Interviewer: The target is an HTH cro/C1-type domain-containing protein: MTFNYRRLKAERIARKISQDEMADKLGMKPWSYRRRENGLIDIGADELGKIANVLGIDDLSIFFDKTGTNENGKEI

The starting binder is an antibody Fv: VH: EVQLVQSGAEVKKPGSSVKVSCKASGYTSRNDIMHWVRQAPGQGLEWIGEILIYRSAPKYNQKFKDRATLTVDKSTSTAYMELSSLRSEDTAVYYCARGYDSGFTSGFDVWGQGTLVTVSS VL: DIQMTQSPSSVSASVGDRVTITCKASQSISIFLAWYQQKPGKSPKLLIYKTYGLQSGVPSRFSDSGSGTDFTLTISSLQPEDFATYFCQQDYDSATTFGGGTKVEIK

Structure prediction before any mutation:
């Protein structure tokens, strides 16, 4: 399973939360959040938990691609 | 313990380019960032840009984006800053500095020794 | 870019004096500010990152305060090794910027 950054972006936008608001709610620098949402920096397990709490999401499986390849096409 | 060792001082003519190296000893992580900062004689600190070491993904101060190029050679743990079209006002000490993107905290906690670049005709 | 206005540009002080340095950001940077010390001919040294506190080996006479736009570095009792130039840095925006520096000199 690989993390679906596009799904994270979609869920944030659906809730009308800007990237700056998301960063603020997480206690994170704005550019640090943008790098995570764009896949430049890995999202840590604790960070994902905080993101899910901000978004009101209890089913974390929605964020994962079921293909078994990562975002770079590299087999897991 | 991480140490950053930079290449030696350089004297350059206007219009030329300079490439400063910064070799890191110690480990690197996926969130490590190499920053480049300069300081003209008797002046303050000016950030040139940064590069995500693992991704080799640079970000530039808008002032320098047309003249600066940041790269990393991961096989040698060496970062490079190249500045083109040099002018006398580019005379400065150039520093590399390590940071870490934790999302919450970071400062530039390890600095190279600095590389004096003198631009004179 | 977020501009950092640092004051004073210099201060003459004696050993034992309380020294206060201020930084003002052109817009809110929340708490994402760092302080550096630089001695002549040396690289800057990180003293404080606001969210994290004092760096290892930094004496407790160094402290900071503030949030948003107005920040202060205080040296409660100046020591001979504290004569140096001090810089603030905002690390909030995509383009980090430094204050102009404050030179702390012996009176």
């Amino acid at each position: 399973m690989t993390f679906n950054y596009r799904r994270l972006k979609a869920e944030r936008i659906a809730r009308k939360i800007s990237q700056d608001e998301m960063a603020d709610k997480l206690g994170m620098k704005p550019w640090s959040y943008r790098r995570r949402e764009n896949g430049l920096i890995d999202i840590g397990a604790d960070e994902l938990g905080k993101i899910a709490n901000v978004l009101g999401i209890d089913d974390l499986s929605i964020f994962f691609d079921k293909t078994g390849t990562n975002e770079n096409g590299k087999e897991i | 313990e991480v140490q950053l060792v930079q290449s030696g001082a350089e004297v350059k003519k206007p219009g030329s380019s300079v490439k400063v190296s910064c070799k890191a000893s110690g480990y690197t992580s996926r969130n490590d960032i190499m920053h480049w900062v300069r300081q003209a004689p008797g002046q303050g600190l000016e950030w040139i840009g940064e590069i995500l070491i693992y991704r080799s993904a640079p970000k530039y101060n808008q002032k320098f984006k047309d003249r600066a190029t940041l790269t990393v050679d991961k096989s040698t743990s060496t970062a490079y800053m190249e500045l083109s079209s040099l002018r006398s006002e580019d005379t400065a000490v150039y520093y590399c500095a390590r940071g870490y993107d934790s999302g919450f905290t970071s400062g530039f906690d390890v600095w190279g020794q600095g590389t004096l670049v003198t631009v004179s005709s | 870019d977020i501009q950092m206005t640092q004051s004073p540009s210099s201060v003459s002080a004696s050993v034992g004096d309380r020294v206060t340095i201020t930084c003002k950001a052109s817009q809110s940077i929340s708490i994402f500010l760092a302080w550096y010390q630089q001695k002549p001919g040396k690289s800057p040294k990180l003293l404080i990152y606001k969210t994290y506190g004092l760096q290892s080996g930094v004496p407790s006479r160094f402290s900071d305060s503030g949030s948003g736009t107005d920040f202060t570095l205080t040296i409660s009792s100046l020591q001979p090794e504290d004569f140096a130039t001090y810089f603030c840095q905002q690390d909030y925006d995509s383009a980090t910027t430094f204050g102009g520096g404050t030179k702390v000199e012996i009176k």

Numbering is sequential along each chain. Where do the two meet?

Designer: The structures and binding outcomes here are computed estimates, and none has been measured. The antibody covers target G27 to D42, a helix and its flanking loops. Heavy E50 pairs with target R35, heavy D101 with target R35 and R36, and light D91 with target K29. Nonpolar side chains rest against the surrounding surface.

Interviewer: Does heavy R30→K + heavy N31→T + heavy E50→R make the antibody less effective at binding?

Designer: Yes, less effective, by prediction, so the starting design stays. Originally, heavy R30 pairs with target D42, heavy N31 touches target I41, and heavy E50 pairs with target R35. The mutant cannot be placed reliably, so its contacts are unknown. An arginine facing target R35 could be repelled, but no single substitution can be blamed.

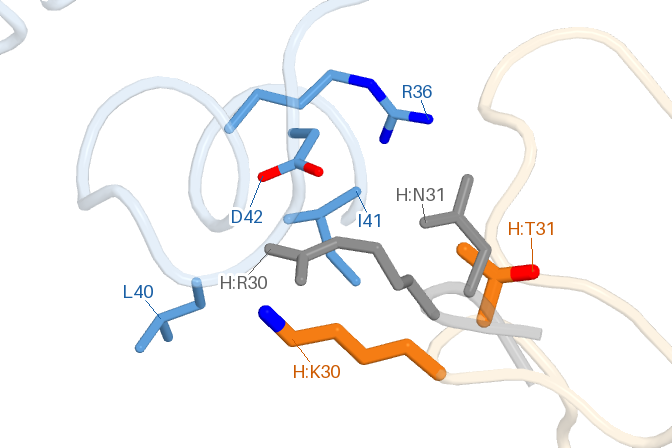
Heavy R30→K + heavy N31→T near target R36, L40, I41 and D42, with old side chains gray, new ones orange and target residues blue. Here and below, any dashes link polar atoms that lie close in one sampled model; the text goes by what most predictions agree on, which may be fewer bonds.

Interviewer: Heavy K59→T: keep or toss, binding-wise?

Designer: Either, since predicted binding is about the same; the lysine stays. It lies against target W31 but also near positive target R35. Threonine removes that charge and only grazes W31, so benefit and cost may cancel.

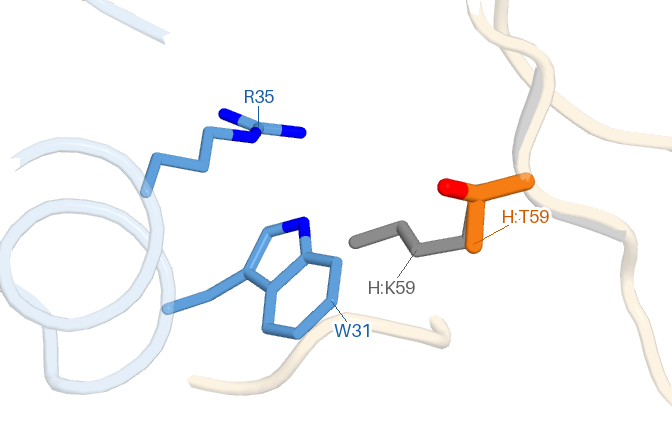
Heavy K59→T with target W31 and R35.

Interviewer: With light F32→W, does the antibody become less sticky?

Designer: No, it is predicted to be stickier, and this becomes the best design so far. Phenylalanine covers target M28 and K29, while tryptophan also reaches target G27, suggesting that the broader ring fits this loop better. Elsewhere, the heavy T105 backbone gains a hydrogen bond to target K29, and heavy L52 leaves target I41.

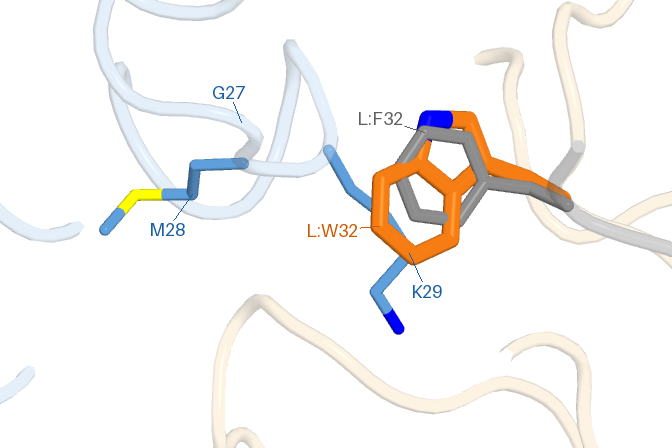
Light F32→W with target G27, M28 and K29.

Interviewer: How would you characterise the effect of light S94→Q?

Designer: Favourable: modelled binding improves, and the glutamine is carried forward. Both side chains lie against target W31, though the longer one may fit it better. Heavy K59 also loses its proximity to target W31 and R35. These contacts do not clearly explain the gain.

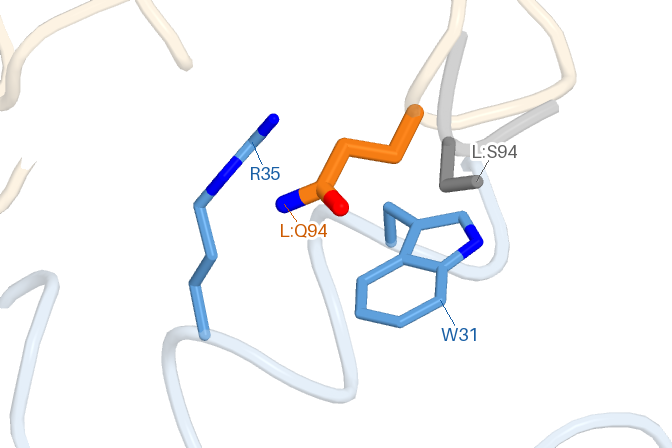
Light S94→Q with target W31 and R35.

Interviewer: Does heavy D101→Q + light D91→Q + light D93→R make binding less effective?

Designer: Yes, far less effective in the prediction, and the mutant is dropped. At heavy 101, glutamine keeps the backbone hydrogen bond to target R36 but loses the salt bridges to target R35 and R36, the hydrogen bond to target S32, and the packing. Light 91 loses its salt bridge to target K29. Light 93 trades a hydrogen bond to target W31 for a positive charge beside target R34. Stripping acids from around a basic surface is the likely problem, though each substitution's share is unknown.

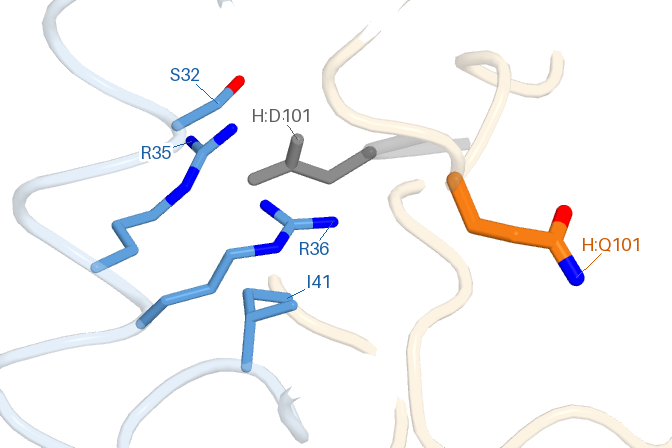
Heavy D101→Q with target S32, R35, R36 and I41.

Interviewer: Keep or toss heavy T105→R?

Designer: Either; computed binding hardly moves, and threonine stays. This position hydrogen-bonds to target K29 through its backbone, which arginine does too.

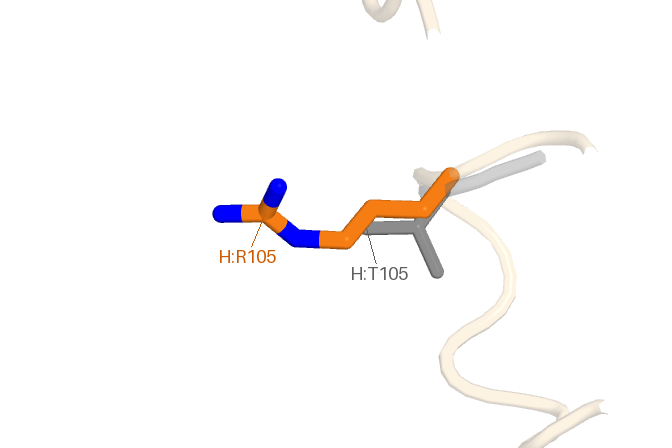
Heavy T105→R, with no target residue near enough to draw.

Interviewer: Is the antibody less sticky with heavy I33→L + heavy G99→E + light I31→L?

Designer: No, it is expected to be stickier, and all three join the best design so far. Glutamate at heavy 99 forms a salt bridge with target K29, where glycine has no lasting contact. Heavy 33 rests against target R35 either way, and light 31 stays out of consistent contact. Heavy L52 regains target I41 as heavy N31 loses it, and heavy R55 loses a salt bridge to target D42. The new charge pair is a tempting explanation, but this mutant does not isolate it.

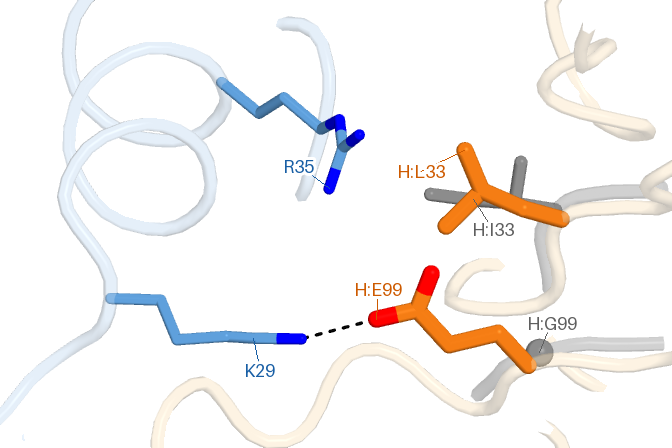
Heavy I33→L + heavy G99→E with target K29 and R35.

Interviewer: Characterise the effect of heavy E99→Q + heavy T105→K + light Q94→R.

Designer: Neutral: predicted binding is essentially unaltered, so none is adopted. Heavy 105 keeps its backbone bond to target K29, and light 94 still meets target W31. Heavy K59 again approaches target R35, and heavy F104 leaves target M28. Heavy Q99 only brushes target K29, so the lost salt bridge is either dispensable or offset by the other substitutions.

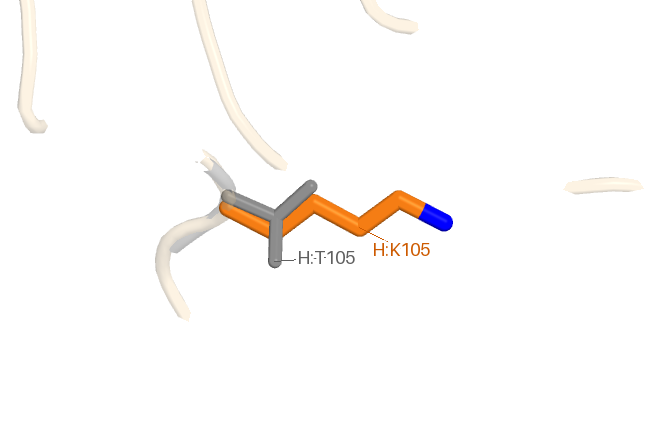
Heavy T105→K, with no target residue within drawing range.

Interviewer: On the current design, does heavy T105→R alone make binding less effective?

Designer: No, it is modelled as about equally effective, and threonine again stays. The backbone bond to target K29 persists, while light W32 loses touch with target G27 at no apparent cost.

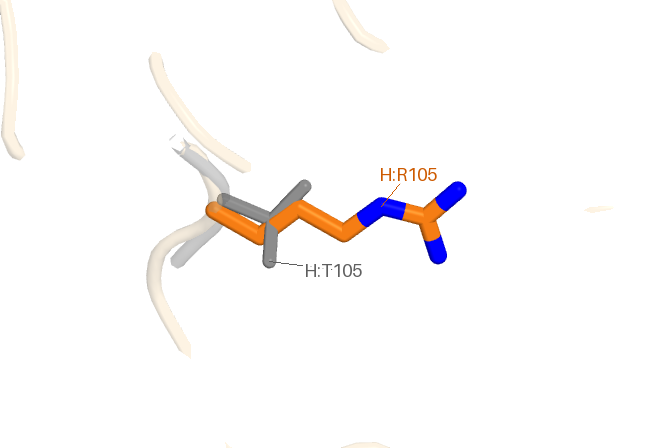
Heavy T105→R, with no target residue close enough to appear.

Interviewer: Heavy G103→D + light Y92→R + light D93→E: keep or toss?

Designer: Toss; predicted binding worsens. Heavy G103 bonds backbone to backbone with target K29. Aspartate loses that bond and pairs with target K50, but sits near negative target E47. Light R92 keeps the contact with target P30 and adds a salt bridge to target D20, while light 93 skims target W31 either way. Light K50 gains a hydrogen bond to target G27, but heavy F104 and T105 let go of the target's G27 to K29 loop. That disruption plausibly outweighs the new bonds.

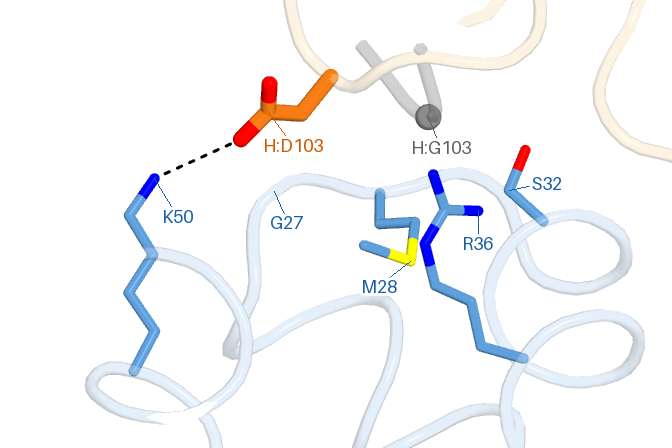
Heavy G103→D with target G27, M28, S32, R36 and K50.

Interviewer: Does light T51→A leave the antibody less sticky?

Designer: No, about equally sticky by prediction, and it is not adopted. Neither residue makes a consistent contact with the target.

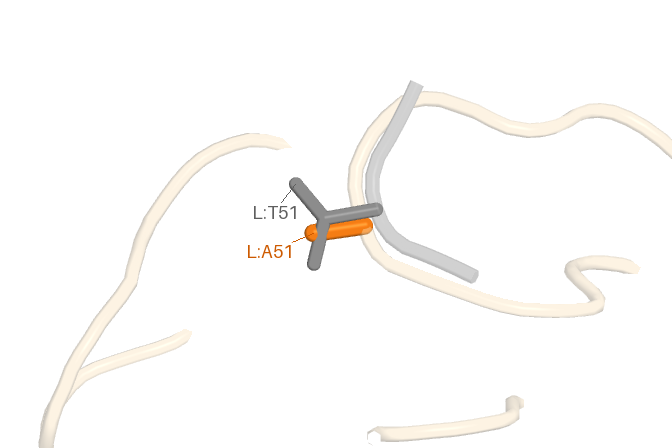
Light T51→A, with no target residue near enough to show.

Interviewer: What is the effect of heavy G103→R?

Designer: Strongly unfavourable: computed binding suffers badly, so glycine stays. Arginine leans on target M28 and R36 and pairs with target E47, but puts its positive charge beside that of R36. The backbone bond to target K29 disappears, as does heavy F104's contact with target M28. The loop probably needs glycine's small size or flexibility to sit properly.

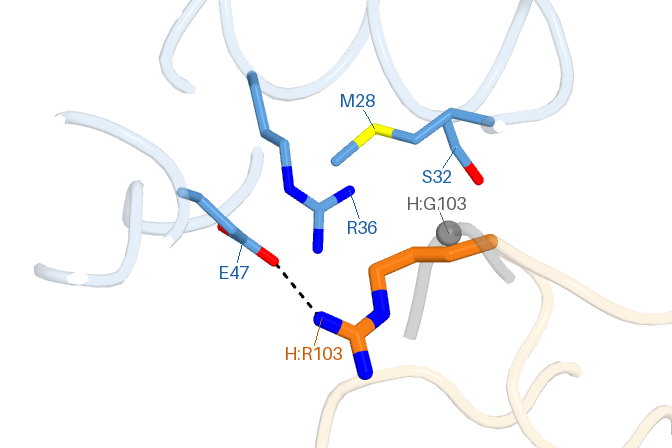
Heavy G103→R with target M28, S32, R36 and E47.

Interviewer: Does heavy E50→G + heavy S102→R + heavy G103→I render the antibody less effective at binding?

Designer: Yes, it is predicted to be far less effective, and all three are dropped. Heavy 50 loses its salt bridge to target R35, and heavy 102 only grazes target R36 and E47, before and after. Heavy I103 nestles against target L26, M28, E47 and K50, and heavy N31 and F104 gain hydrogen bonds. Yet heavy 103 and 105 both lose their backbone bonds to target K29, and heavy F104 leaves target M28. This resembles the other replacements of heavy G103, though the missing acid may also matter.

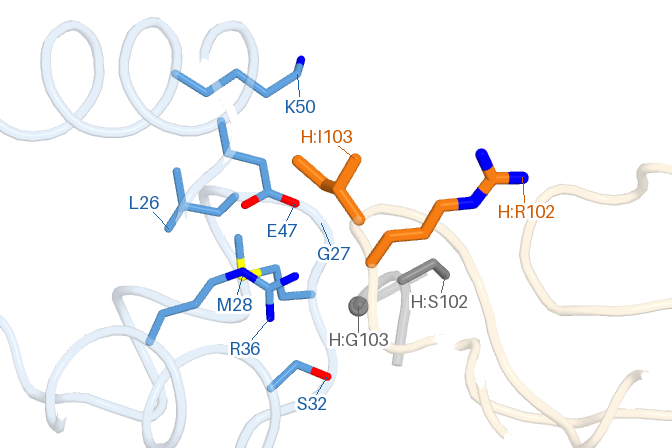
Heavy G103→I + heavy S102→R with target L26, G27, M28, S32, R36, E47 and K50.

Interviewer: Heavy R30→L: keep or toss?

Designer: Either; expected binding is about the same, and arginine stays. In the best design so far, it only brushes target I41 and D42, without its original salt bridge. Leucine touches those and target L40 just as faintly.

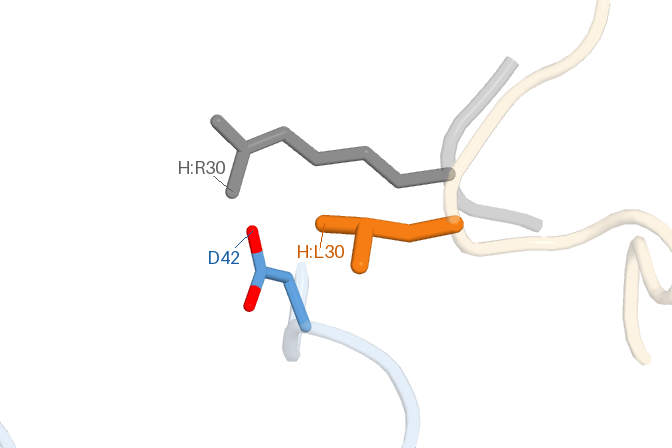
Heavy R30→L with target D42.

Interviewer: With heavy R30→T, does the antibody become less sticky?

Designer: No, it is modelled as similarly sticky, so nothing changes. Threonine skims target L40, I41 and D42, replacing one marginal contact with another.

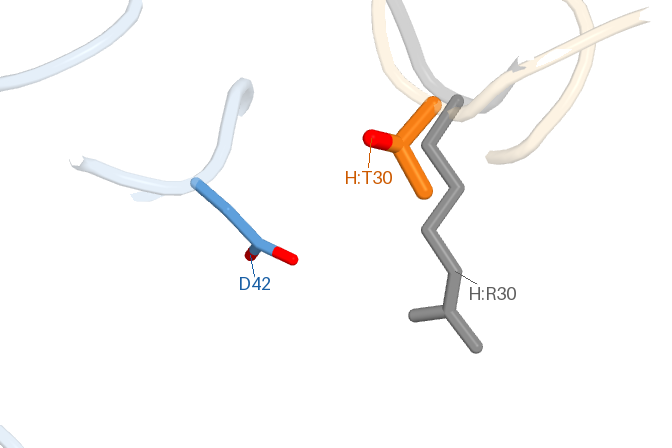
Heavy R30→T with target D42.

Interviewer: Which design comes out best overall?

Designer: The one with heavy I33→L + heavy G99→E + light I31→L + light F32→W + light S94→Q. It is predicted to bind far better than the start, with moderate confidence in the modelled interface. Its sequence is: VH: EVQLVQSGAEVKKPGSSVKVSCKASGYTSRNDLMHWVRQAPGQGLEWIGEILIYRSAPKYNQKFKDRATLTVDKSTSTAYMELSSLRSEDTAVYYCAREYDSGFTSGFDVWGQGTLVTVSS VL: DIQMTQSPSSVSASVGDRVTITCKASQSISLWLAWYQQKPGKSPKLLIYKTYGLQSGVPSRFSDSGSGTDFTLTISSLQPEDFATYFCQQDYDQATTFGGGTKVEIK

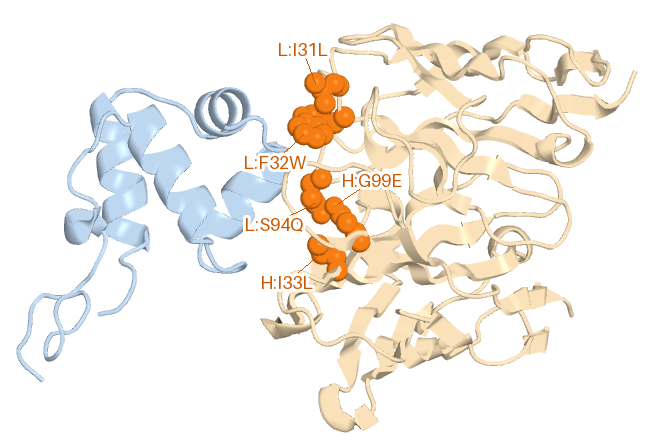
The final complex, with the target pale blue, the antibody pale orange and the substituted side chains as orange spheres.

Interviewer: What does this target want from a binder?

Designer: The predictions favour acids facing its basic residues: heavy D101 at target R35 and R36, heavy E50 at target R35, and light D91 at target K29, although that evidence comes from combined substitutions. Heavy E99 fits the pattern but may be optional.

They also favour aromatic cover over target G27 to P30, from light W32, heavy F104 and light Y92, and glutamine over serine at light 94, beside target W31. Heavy L33 and L52 supply nonpolar contact with target R35, L40 and I41. Heavy 103 is best left as glycine, bonded to the target K29 backbone, whereas heavy 30, 59 and 105 and light 51 tolerate the substitutions tried.

They disfavour removing several acids together, placing positive charge against the target's central arginines, and gaining side-chain contacts at the expense of the backbone bonds to target K29.